# Shaping a minibinder for an Arabidopsis Gnk2-homologous domain

A tyrosine sits among leucines and arginines on the sheet of this target, the Gnk2-homologous domain of cysteine-rich repeat secretory protein 55 from Arabidopsis thaliana. The structures here are computed, and every verdict on binding is a prediction from the modelled interface, with nothing measured.

Target sequence: TGAGLIYFNVANVTEIDPKKFDNELGALFDKIRSEAVLPKNKGLGKGKTKLTPFVTLNGLVQCTRDLSELDCAQCFATAVGSFMTTCHNKKGCRVLYSSCYVRYEFYPF

Starting 90-residue binder: QKEGYALAAFLFDLVVDLEKLKDFDIESLSPSSKKIYEAAAEVKKQNPDYYEEKYKILSKYPPKELFKALIDLAKELEKINPNYKFIIIN

In silico complex, binder last:
């Protein structure tokens, strides 16, 4: 809760249909944020998914290790929400909310 | 108090971006921000992947200092990288 920071690529996605991009982004982040809250992963989730044969979406989430599973999940939900607002249809986005960080790019990082 | 894993992750990403740019002048940073930049650059050099152990080293810095460094680096990067915008939200 508190102030957040966004650093995003101004370029719009042109490689795939915007609806398909939204669905693939959502699916990737549902997966990696559910993995991040497993105790063995200590708040970190990383993954990728092919958007086309030539374009791969890369994602990362990280929350602080002192958050409960519930608080970490809630932070991710809020931070990922920015992907559909400020970062909608952009080729890269990085969001820091108080206790968590989420990022996607069309290149490995 | 809050530990700095999320801040460290964001900070590492900014350091990676800045290390690619010839125009960045590390000496323009405050002493505390420069120290943190150098620590992140050294950890990145030794461990190219972003995973728990890299973030653990930086997360031991006071969160206030990490946040200040993050803001300083983001502002420098925005000045010289026209493809990205930095904004603050509430």
């Amino acid at each position: 809760t508190g102030a957040g920071l966004i650093y995003f690529n101004v370029a719009n996605v042109t490689e795939i249909d915007p609806k398909k991009f939204d669905n693939e982004l959502g699916a990737l982040f549902d997966k990696i944020r559910s993995e991040a809250v497993l105790p063995k992963n200590k708040g970190l989730g990383k993954g990728k998914t092919k958007l086309t044969p030539f374009v791969t979406l890369n994602g990362l989430v990280q929350c602080t290790r002192d958050l409960s599973e519930l608080d970490c999940a809630q932070c991710f939900a809020t931070a990922v929400g920015s992907f559909m607002t400020t970062c909608h249809n952009k080729k890269g986005c990085r969001v820091l909310y108080s206790s968590c960080y989420v990022r996607y790019e069309f290149y490995p990082f | 108090q809050k530990e700095g894993y999320a801040l460290a992750a964001f900070l590492f990403d900014l350091v990676v971006d800045l290390e690619k740019l010839k125009d960045f002048d590390i000496e323009s940073l405050s002493p505390s921000s420069k120290k943190i930049y150098e620590a992140a650059a050294e950890v990145k050099k030794q461990n190219p992947d972003y995973y728990e152990e890299k973030y653990k080293i930086l997360s031991k810095y006071p969160p206030k200092e990490l946040f200040k460094a993050l803001i300083d680096l983001a502002k420098e990067l925005e000045k010289i990288n026209p493809n990205y915008k930095f904004i603050i939200i509430n």

The binder lays its first helix across that tyrosine, Tyr101, and pairs a strand with the target's Gly4 to Val10 stretch. Each step makes swaps in the binder and is compared with the parent sequence, the best design so far.

## Phe10Thr/Phe86Ile

What happens when two phenylalanines shrink? Phe10, in the first helix, rests against target Leu5, Tyr7, Arg94, Leu96 and Tyr101, while Phe86, on the strand, meets Leu5 and Tyr7.

The pair is predicted to impair binding. Ile86 keeps its partners, but Thr10 reaches only Tyr101, probably leaving a greasy patch underfilled.

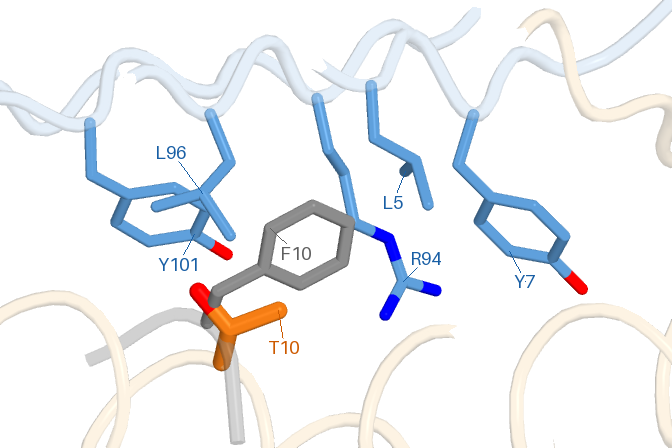
Phe10Thr near target Leu5, Leu96 and Tyr101, with the old side chain gray, the new one orange and target residues blue. The close-ups each come from a single predicted structure, whose polar contacts are dashed; the text counts only contacts that most of the models share.

## Glu3Asn/Asp17Glu

How does a longer acid fare in the first helix? Asp17 forms a salt bridge with target Arg94, and loop residue Glu3 grazes target Thr64, Arg65 and Asp66.

This step underperforms in silico. Glu17 bridges to both Arg94 and Arg103, while Asn3 brushes Ser98. Binder Tyr5 loses its hydrogen bond to Arg65, which may offset the added bridge.

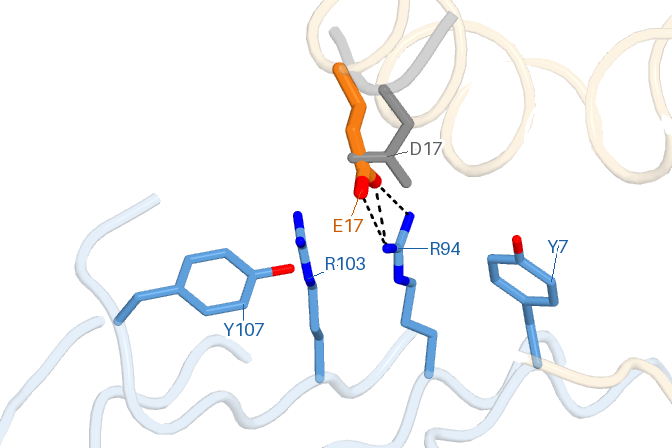
Asp17Glu beside target Arg94 and Arg103.

## Phe10Leu/Glu52Leu

Can leucines replace a ring and an acid? Phe10 covers the patch around target Leu5 and Tyr101, and Glu52, in the third helix, forms salt bridges with target Lys42 and Arg65.

The modelled interface deteriorates. Leu10 loses target Leu5 and Tyr7, and Leu52 cannot pair with a charge. Either loss could be responsible.

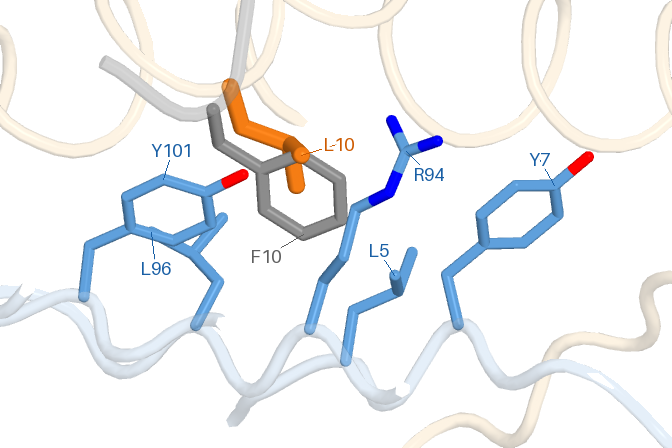
Phe10Leu among target Leu5, Tyr7, Leu96 and Tyr101.

## Leu7Val/Asp13Val

What do two valines do to the first helix? Leu7 leans on target Leu96, while Asp13 hydrogen-bonds to Tyr101 and forms a salt bridge with Arg103.

They are predicted to impair binding severely. Val7 hardly reaches Leu96, and Val13 touches Tyr101 without either polar link. Those lost links are a likely cost, though valine also suits helices poorly.

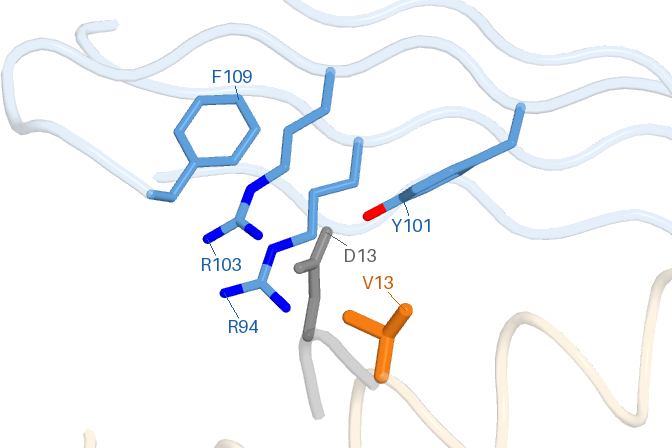
Asp13Val next to target Tyr101 and Arg103.

## Tyr84Ile/Lys85Pro

How does the start of the strand respond to change? Tyr84 lies along target Tyr7, Phe8 and Asn9 and hydrogen-bonds to Glu105. Lys85 touches Phe8 and Val10, with a backbone bond to Phe8.

The design underperforms badly in silico. Ile84 retains only Tyr7. Pro85 keeps the lysine's contacts, but its ring may strain the strand, adding to the loss next door.

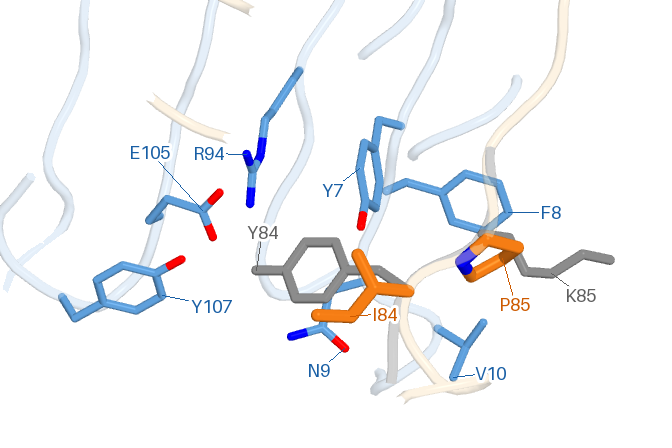
Tyr84Ile/Lys85Pro along target Tyr7, Phe8, Asn9 and Val10.

## Glu52Gln/Asn81Tyr

Can an amide do an acid's job? Glu52 pairs with target Lys42 and Arg65, and loop residue Asn81 skims target Tyr7.

The modelled interface gets worse. Gln52 only brushes Arg65, and Tyr81 finds no lasting partner. Since glutamine nearly matches glutamate in shape, the missing charge is the likelier cause.

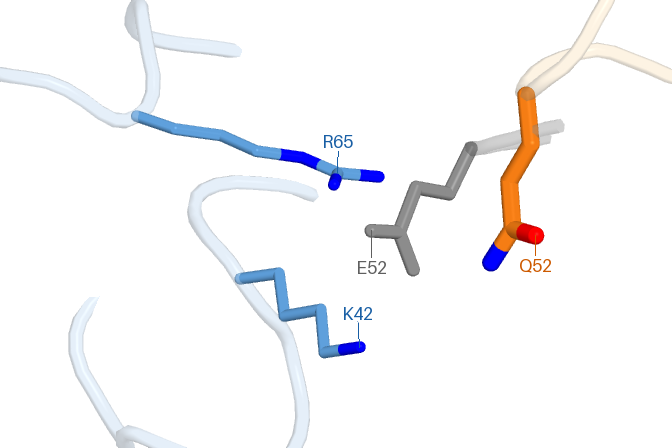
Glu52Gln facing target Lys42 and Arg65.

## Glu3Lys/Asp17Glu

What if a lysine accompanies the longer acid? Glu3 lies loosely by target Thr64, Arg65 and Asp66, and Asp17 pairs with Arg94.

This combination is predicted to impair binding greatly. Glu17 bridges to both Arg94 and Arg103 and hydrogen-bonds to Tyr107, while Lys3 grazes Thr64 and Ser99. Only position 3 differs from Glu3Asn/Asp17Glu, so lysine appears the poorer choice, perhaps because target Arg65 repels it.

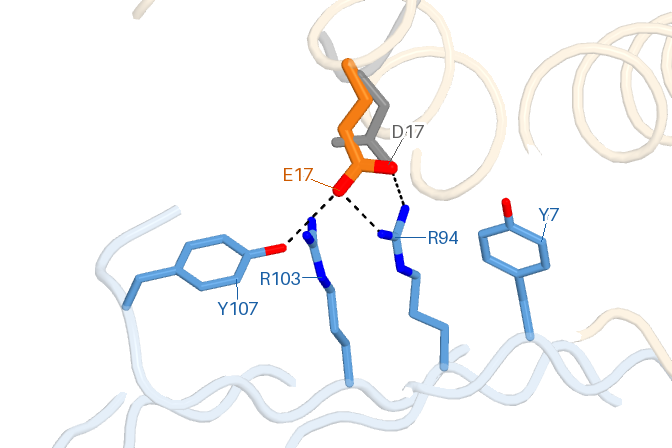
Asp17Glu among target Arg94, Arg103 and Tyr107.

## Gly4Asn/Ile71Val

What comes of enlarging one residue and trimming another? Gly4, just before the first helix, has no stable contact, and Ile71, in the fourth helix, touches target Leu5.

The modelled interface improves, and this becomes the parent sequence. Asn4 brushes target Thr64, and Val71 lets go of Leu5. Elsewhere, binder Tyr51 gains target Lys46 and a hydrogen bond to the Phe109 backbone, so the benefit may come indirectly from a better seating.

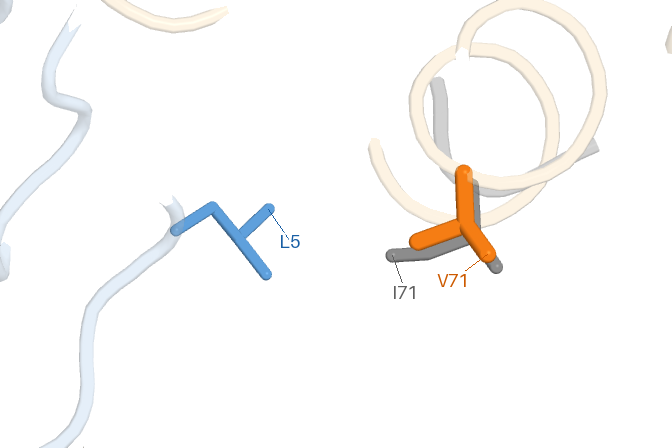
Ile71Val near target Leu5.

## Leu7His/Phe10Met

How do histidine and methionine suit the helix face? Leu7 meets target Leu96, and Phe10 spans Leu5, Tyr7, Arg94, Leu96 and Tyr101.

The pair outperforms the parent sequence in silico and is carried forward. His7 keeps Leu96. Met10 holds Leu5, Leu96 and Tyr101 together, which neither threonine nor leucine managed. Its flexible, nonpolar chain may fit this patch well, though the gain cannot be assigned to one swap.

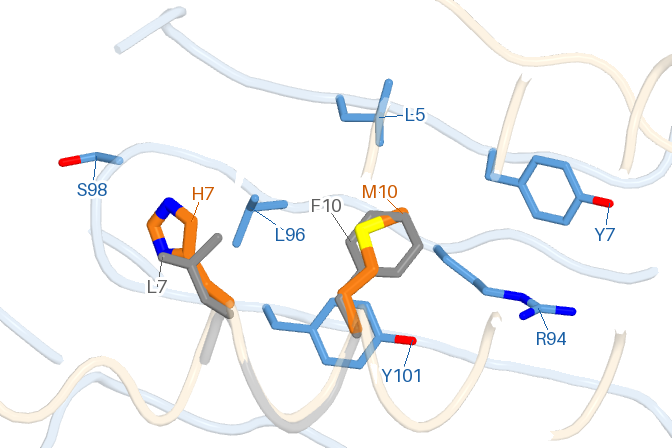
Leu7His/Phe10Met against target Leu5, Leu96 and Tyr101.

## Asn4Asp/Ile87Ala

What follows from adding a charge and shortening a strand residue? Asn4 grazes target Thr64. Ile87 bonds to target Ile6 through the backbone and rests on Phe8.

The modelled interface deteriorates sharply. Asp4 makes only faint contact with Thr64 and Ser98. Ala87 keeps the backbone bond but loses Phe8, suggesting that the strand needs side-chain support too, although the new charge may contribute.

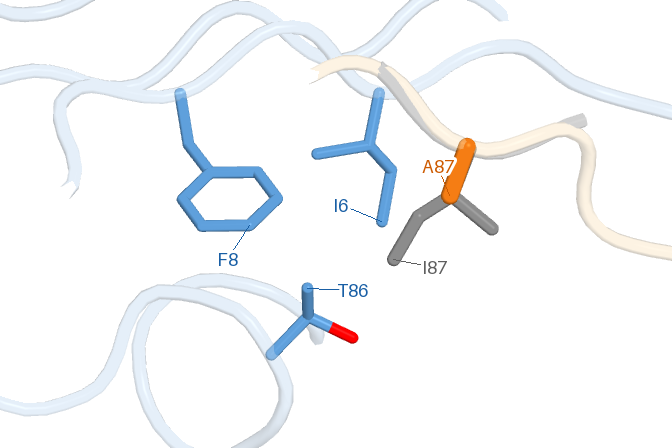
Ile87Ala beside target Ile6 and Phe8.

## Glu3Gln/Ala9Leu

Is there room for leucine at position 9? Ala9, in the first helix, touches target Gln62 and Tyr101. Glu3, which becomes glutamine, currently has a backbone hydrogen bond to Thr64 and a salt bridge with Arg65.

The step underperforms by a wide margin in silico. Gln3 trades both links for target Thr1. Leu9 keeps alanine's partners, but binder Tyr51 loses target Leu44 and Lys46. The branched leucine may disturb its neighbours, though neither swap is isolated.

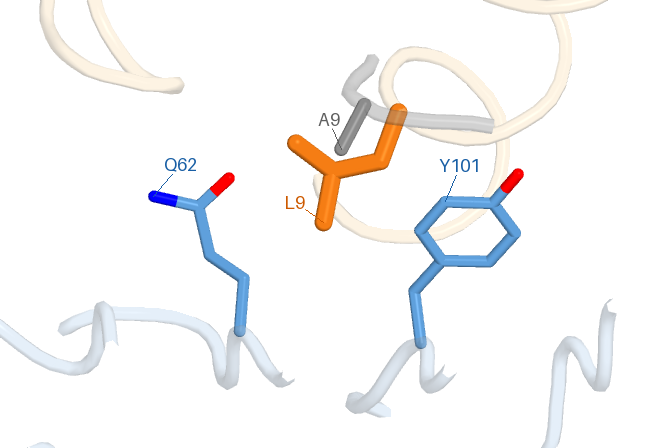
Ala9Leu by target Gln62 and Tyr101.

## Ala9Arg/Asn81Asp

How does a long, charged chain behave in the same spot? Ala9 sits against target Gln62 and Tyr101, and Asn81, which becomes an acid, skims Tyr7.

Predicted binding is essentially unchanged, and the parent sequence stays. Arg9 adds target Leu60 and a hydrogen bond to Gln62, while Asp81 makes no lasting contact. Losses around binder Tyr51 and Glu52 may cancel the gains. Size alone seems not to be the obstacle at position 9.

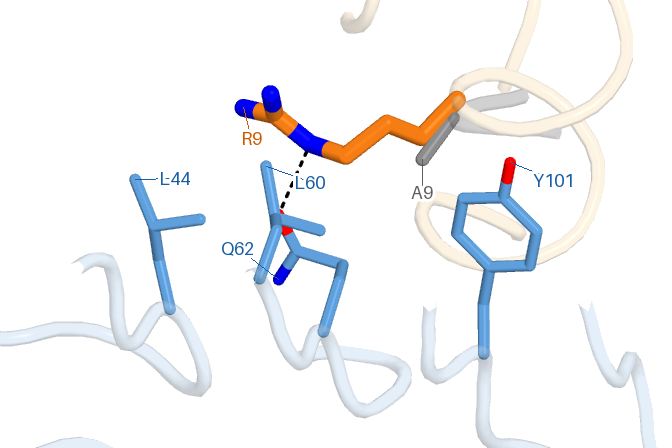
Ala9Arg among target Leu60, Gln62 and Tyr101.

## Pro63Lys/Tyr84Lys

What do two new lysines bring? Pro63, in the fourth helix, has no regular partner. Tyr84 contacts target Tyr7, Phe8, Asn9 and Glu105.

They are predicted to improve binding, and both join the parent sequence. Lys63 brushes target Ser98 and Ser99. Lys84 keeps Tyr7 and Asn9, but loses the Glu105 hydrogen bond and sits near the like charge of Arg94. These contacts do not explain the gain.

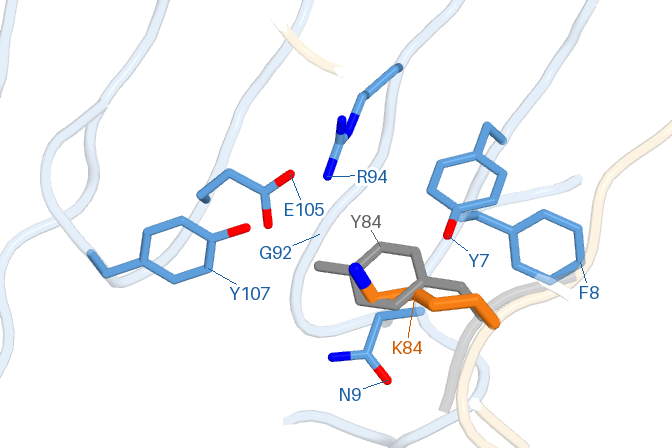
Tyr84Lys near target Tyr7, Asn9, Arg94 and Glu105.

## Lys2Leu/Leu18Ala

Do residues outside the interface matter? Neither Lys2, in the opening loop, nor Leu18, in the first helix, holds a steady contact with the target.

The design performs about equally in silico and is not kept. Leu2 settles against target Arg65 and Asp66, with a backbone bond to Arg65, while Ala18 stays clear. Binder Glu3 loses its bond to Thr64, so the loop may simply exchange one hold for another.

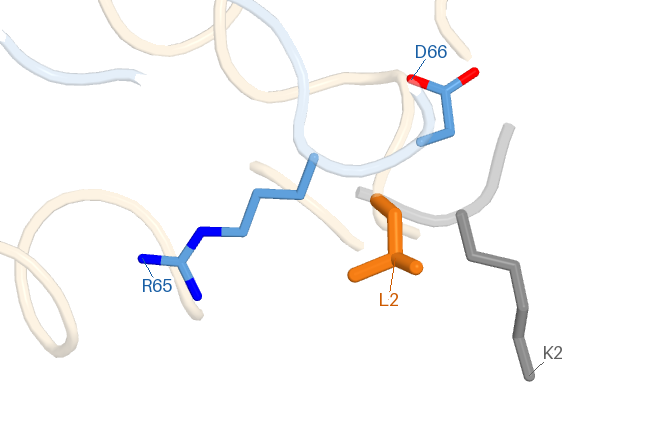
Lys2Leu beside target Arg65 and Asp66.

## Met10Gln/Leu14His

How does the helix face respond to polar side chains? Met10 covers target Leu5, Leu96 and Tyr101, and Leu14 rests on Tyr7.

The modelled interface deteriorates markedly. The binder shifts position, with Gln10 hydrogen-bonding to target Gln62 and His14 to Arg94 and Arg103. The new bonds apparently cannot repay the loss of nonpolar contact.

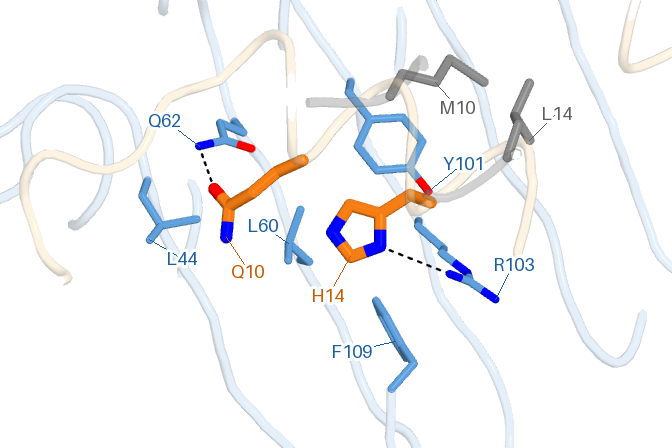
Met10Gln/Leu14His near target Gln62, Tyr101 and Arg103, with the old binder laid onto the new pose.

## Ala6Tyr/Lys84Met

What does a large ring do early in the first helix? Ala6 touches target Cys100. Lys84, which becomes methionine, lies on Tyr7 and Asn9 near Arg94.

A large impairment of binding is predicted. Tyr6 spreads over target Thr64, Leu96 and Ser98 to Cys100, and Met84 adds Phe8. However, binder Glu3, Ala9 and Tyr51 each lose a contact, hinting that the ring wedges the helix out of place. The methionine's share is unknown.

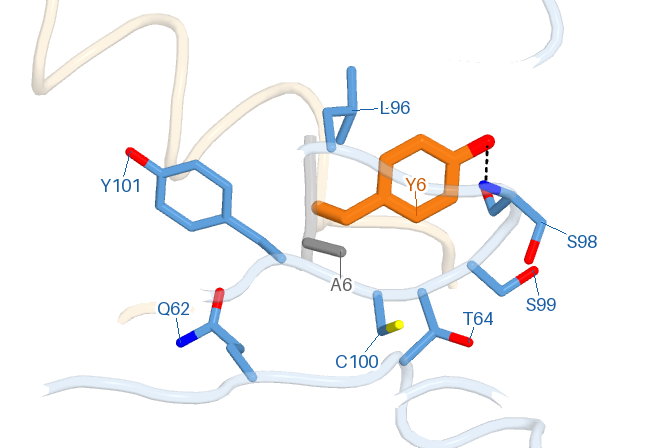
Ala6Tyr among target Thr64, Leu96, Ser98, Ser99 and Cys100.

## Gln46Asn/Tyr55Leu

How sensitive are the middle helices? Gln46, in the second, has no stable contact, and Tyr55, in the third, grazes target Leu60 and Gln62.

The modelled interface holds roughly level, so the parent sequence stands. Asn46 remains unengaged and Leu55 brushes Gln62. Both positions seem peripheral, and even binder Tyr51's lost links to target Lys46 and Phe109 bring no clear penalty.

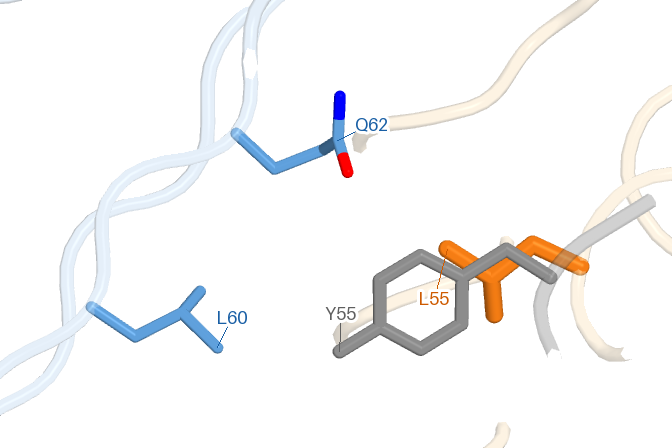
Tyr55Leu near target Leu60 and Gln62.

## Leu14Met/Phe86Tyr

What about conservative swaps around target Tyr7? Leu14 touches it from the helix, and Phe86 meets it and Leu5 from the strand.

Little changes in silico, and the swaps are dropped. Met14 and Tyr86 keep the same partners, probably because each preserves a similar nonpolar surface.

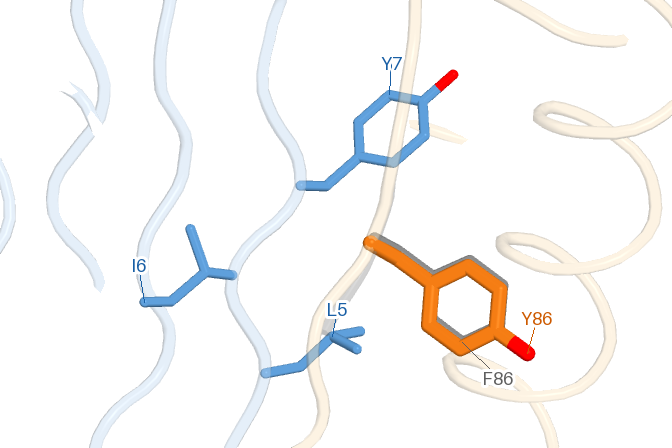
Phe86Tyr against target Leu5 and Tyr7.

## Glu3Gln/Phe67Met

What happens when a charge and a ring go together? Glu3 has a backbone hydrogen bond to target Thr64, and Phe67, in the fourth helix, covers target Ala3, Gly4 and Leu96.

Predicted binding stays about the same, leaving the parent sequence in place. Gln3 keeps the bond, while Met67 retains only Gly4. A new backbone bond from binder Ile89 to Ala3 may compensate. Glutamine's acceptance here casts more suspicion on leucine in Glu3Gln/Ala9Leu, though that parent sequence differed.

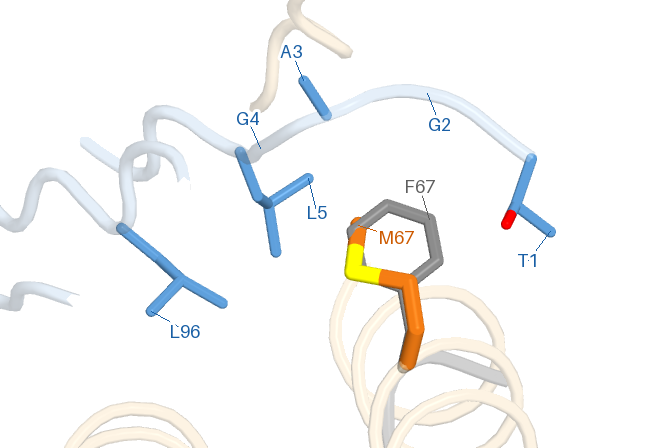
Phe67Met by target Ala3, Gly4 and Leu96.

## Gly4Asn/Leu7His/Phe10Met/Pro63Lys/Ile71Val/Tyr84Lys

Which design comes out best overall? The one carrying these six swaps far outperforms the starting binder in silico, and its interface is predicted with confidence.

Final sequence: QKENYAHAAMLFDLVVDLEKLKDFDIESLSPSSKKIYEAAAEVKKQNPDYYEEKYKILSKYPKKELFKALVDLAKELEKINPNKKFIIIN

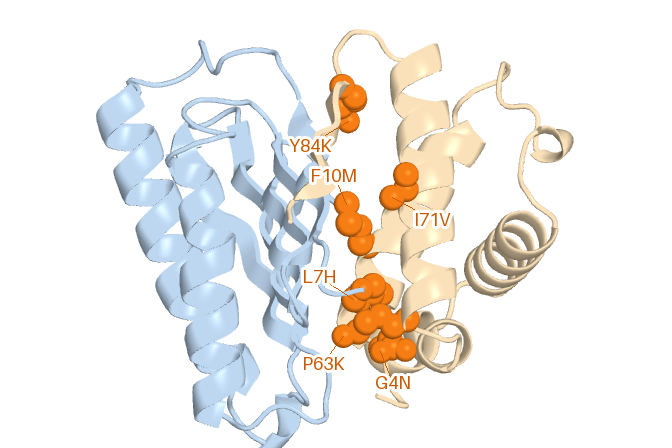
The final complex, with the target pale blue, the binder pale orange and side chains that differ from the start as orange spheres.

## What does this target want from a binder?

The predictions favor a helix with a nonpolar centre and acidic support. Binder position 10 does best as methionine, alongside His7, covering target Leu5, Leu96 and Tyr101. Position 14 accepts leucine or methionine against target Tyr7. Binder Asp13 and Asp17 pair with target Arg103 and Arg94, while Glu52 meets Lys42 and Arg65.

They also favor a strand whose backbone pairs with target Gly4, Ile6, Phe8 and Val10, supported by an aromatic residue at binder position 86 and isoleucine at 87.

Since the swaps come in pairs, the cautions are tentative. The modelled results argue against threonine, leucine or glutamine at binder position 10, removing the acids at 13 or 52, lysine at 3, tyrosine at 6, leucine at 9, proline at 85 and alanine at 87. Extra contacts alone do not reliably improve predicted binding, especially when they displace existing ones.